A nanobody against a bacterial HEPN domain-containing protein

The nanobody covered a mostly helical surface of its target, a bacterial HEPN domain-containing protein, where aromatic and aliphatic side chains lay among charged ones. No binder described here was made or tested, so all structures and binding effects are predictions.

Target sequence: MRDETVEWITQAEYDIDTAQAMFDAGRYIYSVFMSHLAIEKSLKAMVVEYLGEAPPKTHNLIYLLKLCKVELSDSQVRFIAQLNTAAVAIRYPDELKILIEQYPSSIAEKYLENAREVVKCLKQKAN

Starting nanobody: QVQLVESGGGLVQPGGSLRLSCAASRSLSSFDFMGWYRQAPGKERESVASHLRGEPPKYADSVKGRFTISRDNAKNTVYLQMNSLKPEDTAVYYCTTMSFRRREASWGQGTQVTVSS

The predicted pose of the binder on its target:
């Protein structure tokens, strides 16, 4: 792996640990936010590794996934699409109480579990 | 980039008290979330106390009634008051903050708390 790739992956793994800590504290929307950030950084790591260039300054996970051309399972791709949609609502919350109700523990737990597996899978593919 | 600097850790006897401080390089009003986490050797990082904008603070069951999170907006500082300390409270304590709009999540370097006879 390139040094910059290692740095992006290290940050993604730190973000997963933060997402877990948020989940354990009952801060589910923030756990989902950190899960998105971890996936974004791990996809940017793949862009650096495969293209040898700085990744684009974007938060669009589907764009990054297509750019790096990494193969993930159909369920992981659907998960990334779901998470990509959630990130827009989280970034610009009009009413926090409404947003909190949309992300109960069962949803946040699934997002965290899936994000952890995607980061692990992408790290292995960068080797 | 937000800088977080923890201080106030140290060696204390069981039953003692410490007050941890976390100085932030940006106004506390810019954060949606502020919290204290700890990690003991060989264990996973765990939440101790946290404050989400517009909500009451939350505490881990193991520290409820003994620890209090608070803040001083004028000093851009978050506090963790720790009373009735136990050997189980021995860990490195980390401050964390998040801002949705800035897409920032930051951790401090940590401060060691050791509770020992």
């Amino acid at each position: 792996m390139r040094d910059e790739t290692v740095e992006w992956i290290t940050q993604a793994e730190y973000d997963i640990d933060t997402a877990q800590a948020m989940f354990d504290a009952g801060r589910y929307i923030y756990s989902v936010f950190m899960s998105h950030l971890a996936i974004e950084k791990s996809l940017k790591a793949m862009v650096v590794e495969y293209l040898g260039e700085a990744p684009p300054k974007t938060h669009n996970l589907i764009y990054l996934l297509k750019l790096c051309k990494v193969e993930l399972s159909d369920s992981q791709v659907r998960f990334i699409a779901q998470l990509n949609t959630a990130a827009v609502a989280i970034r610009y919350p009009d009413e926090l109480k409404i947003l909190i109700e949309q992300y109960p523990s069962s949803i946040a737990e699934k997002y965290l579990e899936n994000a952890r597996e995607v980061v692990k899978c992408l790290k292995q593919k960068a080797n | 980039q937000v800088q977080l600097v923890e201080s106030g850790g140290g060696l204390v006897q069981p039953g003692g008290s410490l007050r941890l401080s976390c100085a932030a390089s940006r106004s506390l009003s810019s954060f949606d979330f502020m919290g204290w986490y700890r990690q003991a050797p060989g264990k996973e990082r765990e939440s101790v106390a946290s404050h989400l904008r517009g909500e009451p603070p939350k505490y881990a069951d193991s520290v409820k009634g003994r620890f209090t999170i608070s803040r001083d907006n004028a000093k851009n500082t978050v506090y963790l008051q720790m009373n009735s300390l136990k050997p189980e409270d021995t860990a490195v304590y980390y401050c964390t903050t998040m801002s949705f709009r800035r897409r920032e999540a930051s951790w401090g370097q940590g401060t060691q708390v050791t509770v020992s006879s």

Numbering runs sequentially along each chain rather than following an antibody scheme. Each trial made one mutation in the running best, initially the starting nanobody.

The first trial, p.Asp32Asn, changed a residue in the binder's CDR1 loop that lay against target Tyr30 and shared a backbone hydrogen bond with it. The mutation was predicted to leave binding about as tight. Asn32 only grazed Tyr30, while binder Tyr37 and Trp107 gained contacts, perhaps in compensation. Asp32 stayed.

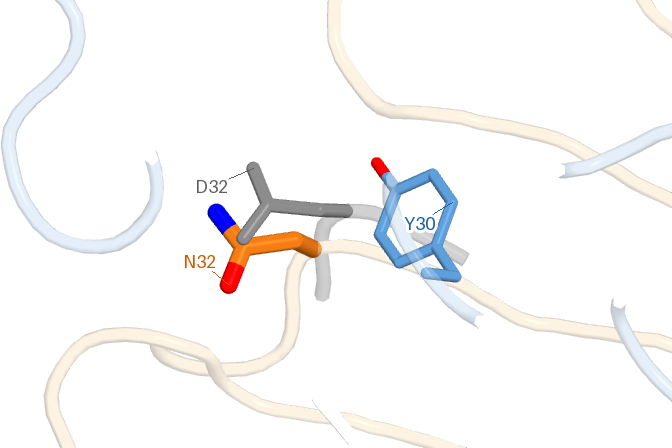
p.Asp32Asn beside target Tyr30, with the old side chain gray, the new one orange and target residues blue. The close-ups each come from a single predicted structure, whose polar contacts are dashed; only those that persist from model to model count as bonds in the text.

Next, p.Phe100Leu replaced a CDR3 ring that touched target Ile29, Tyr30, Phe33 and Ile90. With it, the modelled binder gripped the target far better. Leu100 kept all those partners except Ile29, suggesting that a smaller, nonplanar side chain fitted this hydrophobic patch more comfortably. The variant became the running best.

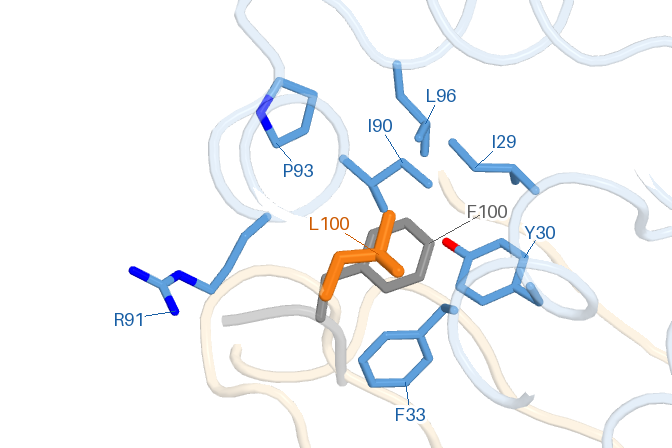
p.Phe100Leu among target Ile29, Tyr30, Phe33 and Ile90.

In CDR1, p.Phe33Val altered the binder's own Phe33, which rested on target Met22, Arg27 and Tyr30. Predicted affinity moved downward. Valine reached only Tyr30, and binder Arg103 lost its polar links to target His36 and Glu40. The broad ring probably bridged a surface that valine could not span, and it was retained.

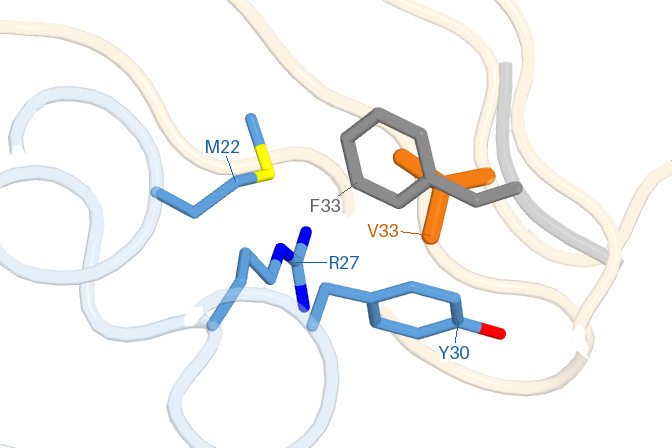
p.Phe33Val with target Met22, Arg27 and Tyr30.

The mutation p.Asp32Glu lengthened the binder aspartate that touched and hydrogen-bonded to target Tyr30. The computed direction for binding was upward. Glu32 preserved both interactions and also met target Leu96. Since asparagine had made little difference, reach seemed more important here than charge. Glu32 joined Leu100 in the running best.

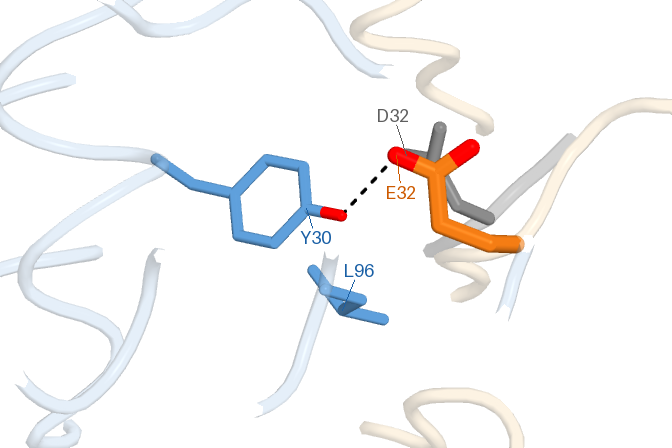
p.Asp32Glu with target Tyr30 and Leu96.

In CDR3, p.Met98Phe exchanged a methionine nestled against target Met22, Tyr30 and Met34. Interaction with the target was predicted to be disfavoured. Phenylalanine touched the same residues, so the contacts did not explain the decline, although a flexible chain may have settled among them more easily than a rigid ring. Met98 stayed.

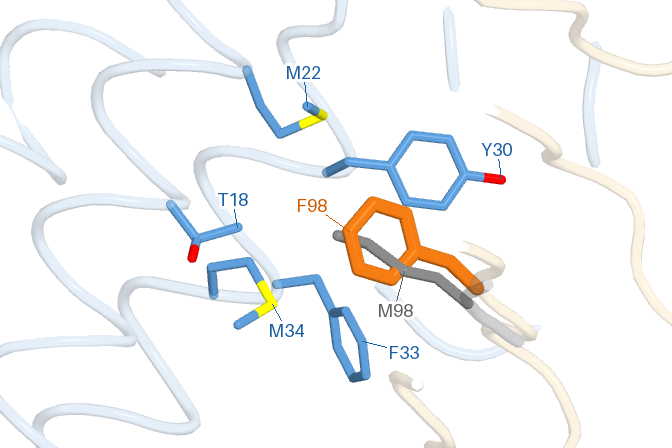
p.Met98Phe among target Met22, Tyr30, Phe33 and Met34.

The next trial, p.Leu100Phe, put a ring where the binder's leucine now contacted target Tyr30, Phe33, Val88 and Ile90. The complex was expected to form far less readily. Phe100 traded target Val88 for Ile29, and binder Glu32 and Arg45 lost hydrogen bonds to target Tyr30 and Thr18, respectively. The ring's bulk may have shifted the binder. Leu100 was kept.

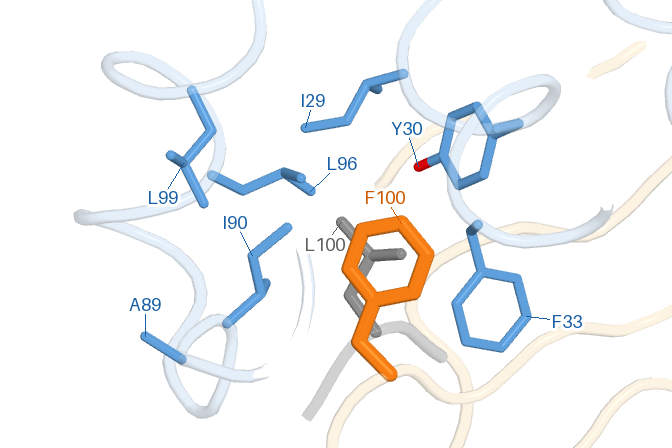
p.Leu100Phe among target Ile29, Tyr30, Phe33 and Ile90.

Next door, p.Ser99Glu changed a binder serine that only brushed target Phe33. By prediction, it left the nanobody binding far less tightly. Glutamate made no more contact than serine had, while binder Glu32 parted from target Leu96 and binder Arg101 from target Ile90. The added size or charge possibly disturbed CDR3. Ser99 remained.

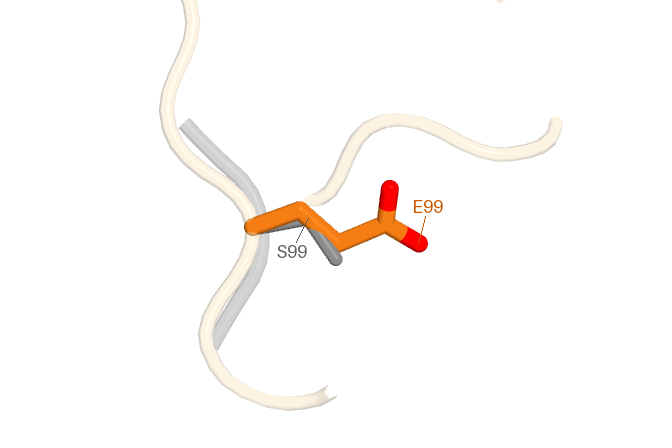
p.Ser99Glu, with no target residue near enough to be drawn.

With p.Leu100Ile, an isomer replaced the binder leucine lying against target Tyr30, Phe33, Val88 and Ile90. The modelled grip was far worse. Ile100 kept all but Val88, and binder Arg45 lost hold of target Tyr14 and Thr18. Isoleucine is similarly hydrophobic but branches nearer the backbone, so shape was the likely cause. The running best was unchanged.

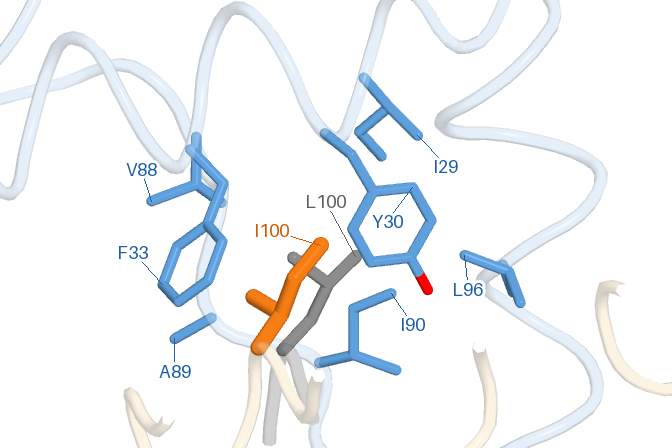
p.Leu100Ile among target Tyr30, Phe33, Val88 and Ile90.

Further along CDR3, p.Arg103Val replaced an arginine that touched target Phe33, His36 and His59, with a hydrogen bond to His36 and a salt bridge to Glu40. Computed affinity hardly moved. Valine lay against target Phe33, His59 and Arg91. The polar links may have been worth little, as often happens when water competes for them. Arg103 stayed.

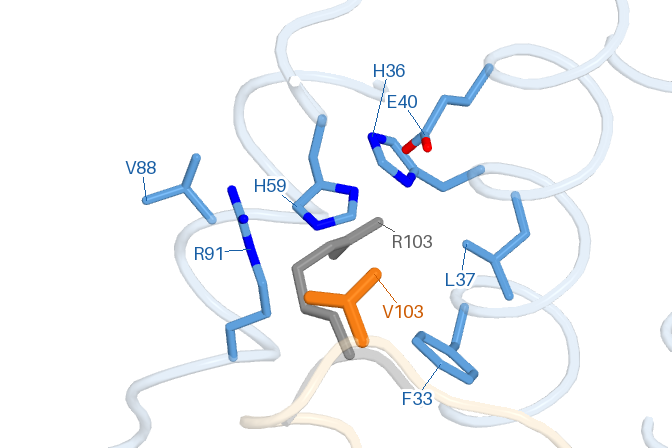
p.Arg103Val with target Phe33, His36, Glu40, His59 and Arg91.

The mutation p.Ala105Trp enlarged a CDR3 residue that sat on target Met34. In this variant, the predicted interaction was strongly disfavoured. Tryptophan reached target Leu37 as well as Met34, but binder Arg45 separated from target Tyr14 and Thr18, and binder Glu32 from target Leu96. Making room for the large ring probably displaced other parts of the interface. Ala105 was retained.

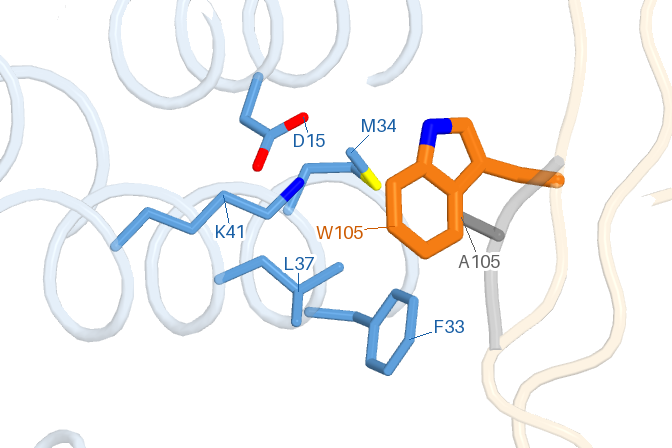
p.Ala105Trp near target Phe33, Met34 and Leu37.

Then p.Leu100Ser placed a small polar residue where the binder's leucine met target Tyr30, Phe33, Val88 and Ile90. The complex was predicted to form far less readily. The variant could not be placed reliably on the target, leaving its contacts unknown. Serine presumably offered too little nonpolar surface to cover the patch, and Leu100 stayed.

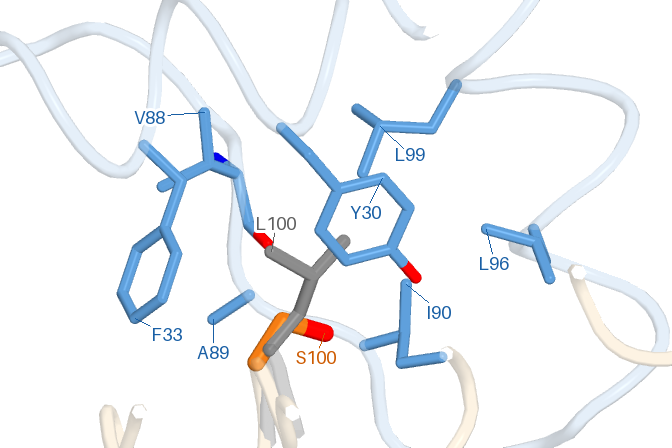
p.Leu100Ser laid onto the earlier design's pose, with target Tyr30, Phe33, Val88 and Ile90.

In CDR2, p.Leu52Ala shortened a side chain that leaned on target Tyr30 and Leu96. This was predicted to leave the nanobody binding more tightly. Ala52 touched target Arg27 and Tyr30. In the binder's framework, Tyr37 and Arg45 gained hydrogen bonds to the backbones of target Ala21 and Asp17, respectively, and Ser47 met target Ala25. The smaller residue may have let the binder settle differently, outweighing losses that included binder Glu32's hydrogen bond to target Tyr30 and its contact with Leu96. Ala52 entered the running best.

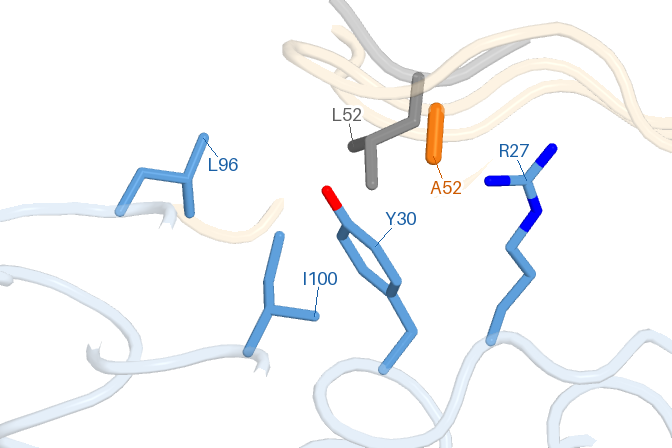
p.Leu52Ala with target Arg27, Tyr30, Leu96 and Ile100.

At the base of CDR3, p.Thr96Tyr replaced a threonine that scarcely reached target Met22. Predicted affinity moved sharply downward. Tyrosine pressed against target Thr18 and Met22, but binder Arg45, Leu100 and Trp107 lost backbone-mediated hydrogen bonds to target Asp17, Arg91 and Tyr14, respectively. Despite some gains elsewhere, the ring may have acted as a wedge. Thr96 remained.

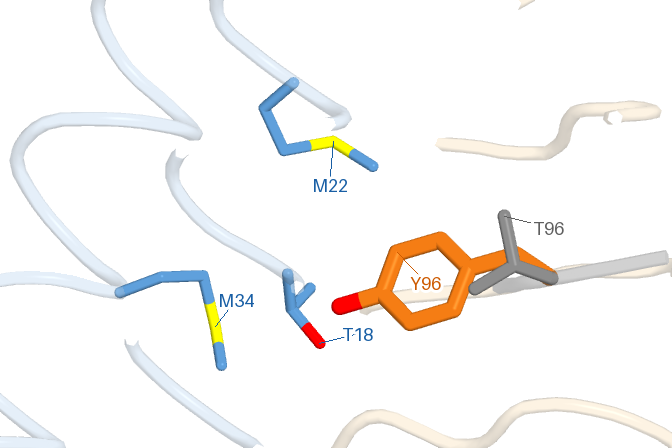
p.Thr96Tyr with target Thr18, Met22 and Met34.

With Ala52 in place, p.Leu100Phe changed a binder leucine that contacted target Tyr30, Phe33 and Ile90 and shared a backbone hydrogen bond with Arg91. The computed direction for binding was downward. Phe100 touched all of these and target Ile29, but lacked the hydrogen bond. Again, fit seemed to matter more than extra contact, and Leu100 was kept.

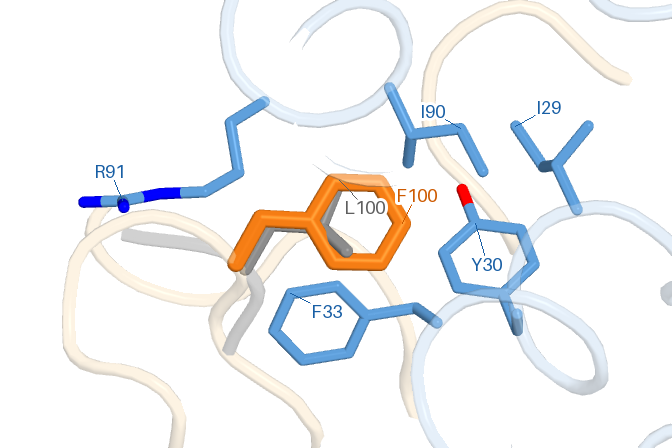
p.Leu100Phe among target Ile29, Tyr30, Phe33, Ile90 and Arg91.

In CDR2, p.Lys58Arg swapped a lysine that hydrogen-bonded to the backbone of target Gly26 and lay against the similarly charged Arg27. The predicted interaction was essentially unaffected. Arginine reproduced those contacts and kept the positive charge, which probably explained the tie. Lys58 stayed.

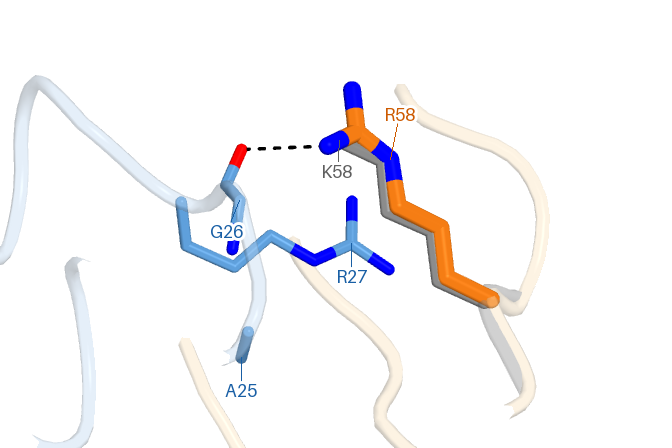
p.Lys58Arg with target Ala25, Gly26 and Arg27.

The best design overall carried p.Asp32Glu, p.Leu52Ala and p.Phe100Leu. It was predicted to bind far better than the start, and its interface was modelled with confidence.

Final nanobody: QVQLVESGGGLVQPGGSLRLSCAASRSLSSFEFMGWYRQAPGKERESVASHARGEPPKYADSVKGRFTISRDNAKNTVYLQMNSLKPEDTAVYYCTTMSLRRREASWGQGTQVTVSS

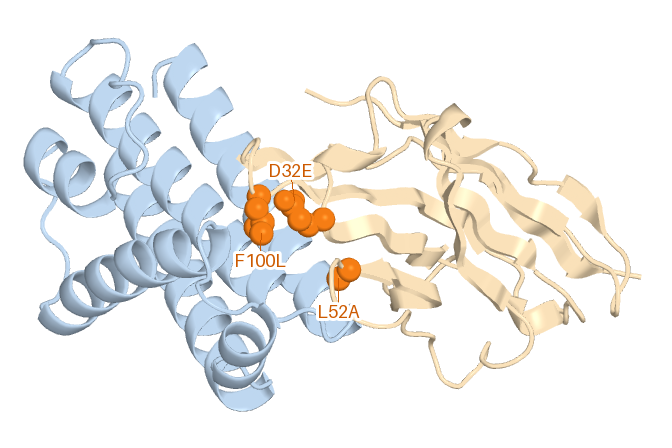
The whole final complex, with the target pale blue, the binder pale orange and the side chains changed by p.Asp32Glu, p.Leu52Ala and p.Phe100Leu as orange spheres.

The predictions favoured a binder that matched the shape of the hydrophobic surface around target Met22, Tyr30, Phe33, Met34 and Ile90. On the binder, that meant leucine at 100 rather than phenylalanine, isoleucine or serine, a broad ring at 33 and flexible methionine at 98. Glutamate was preferred at 32 and a small alanine at 52, while framework Tyr37, Arg45 and Trp107 supplied hydrogen bonds to the target's helical surface. Binder position 58 tolerated arginine, and 103 tolerated valine. The predictions argued against bulky rings at binder positions 96 and 105, even though they added contacts, and against glutamate at 99.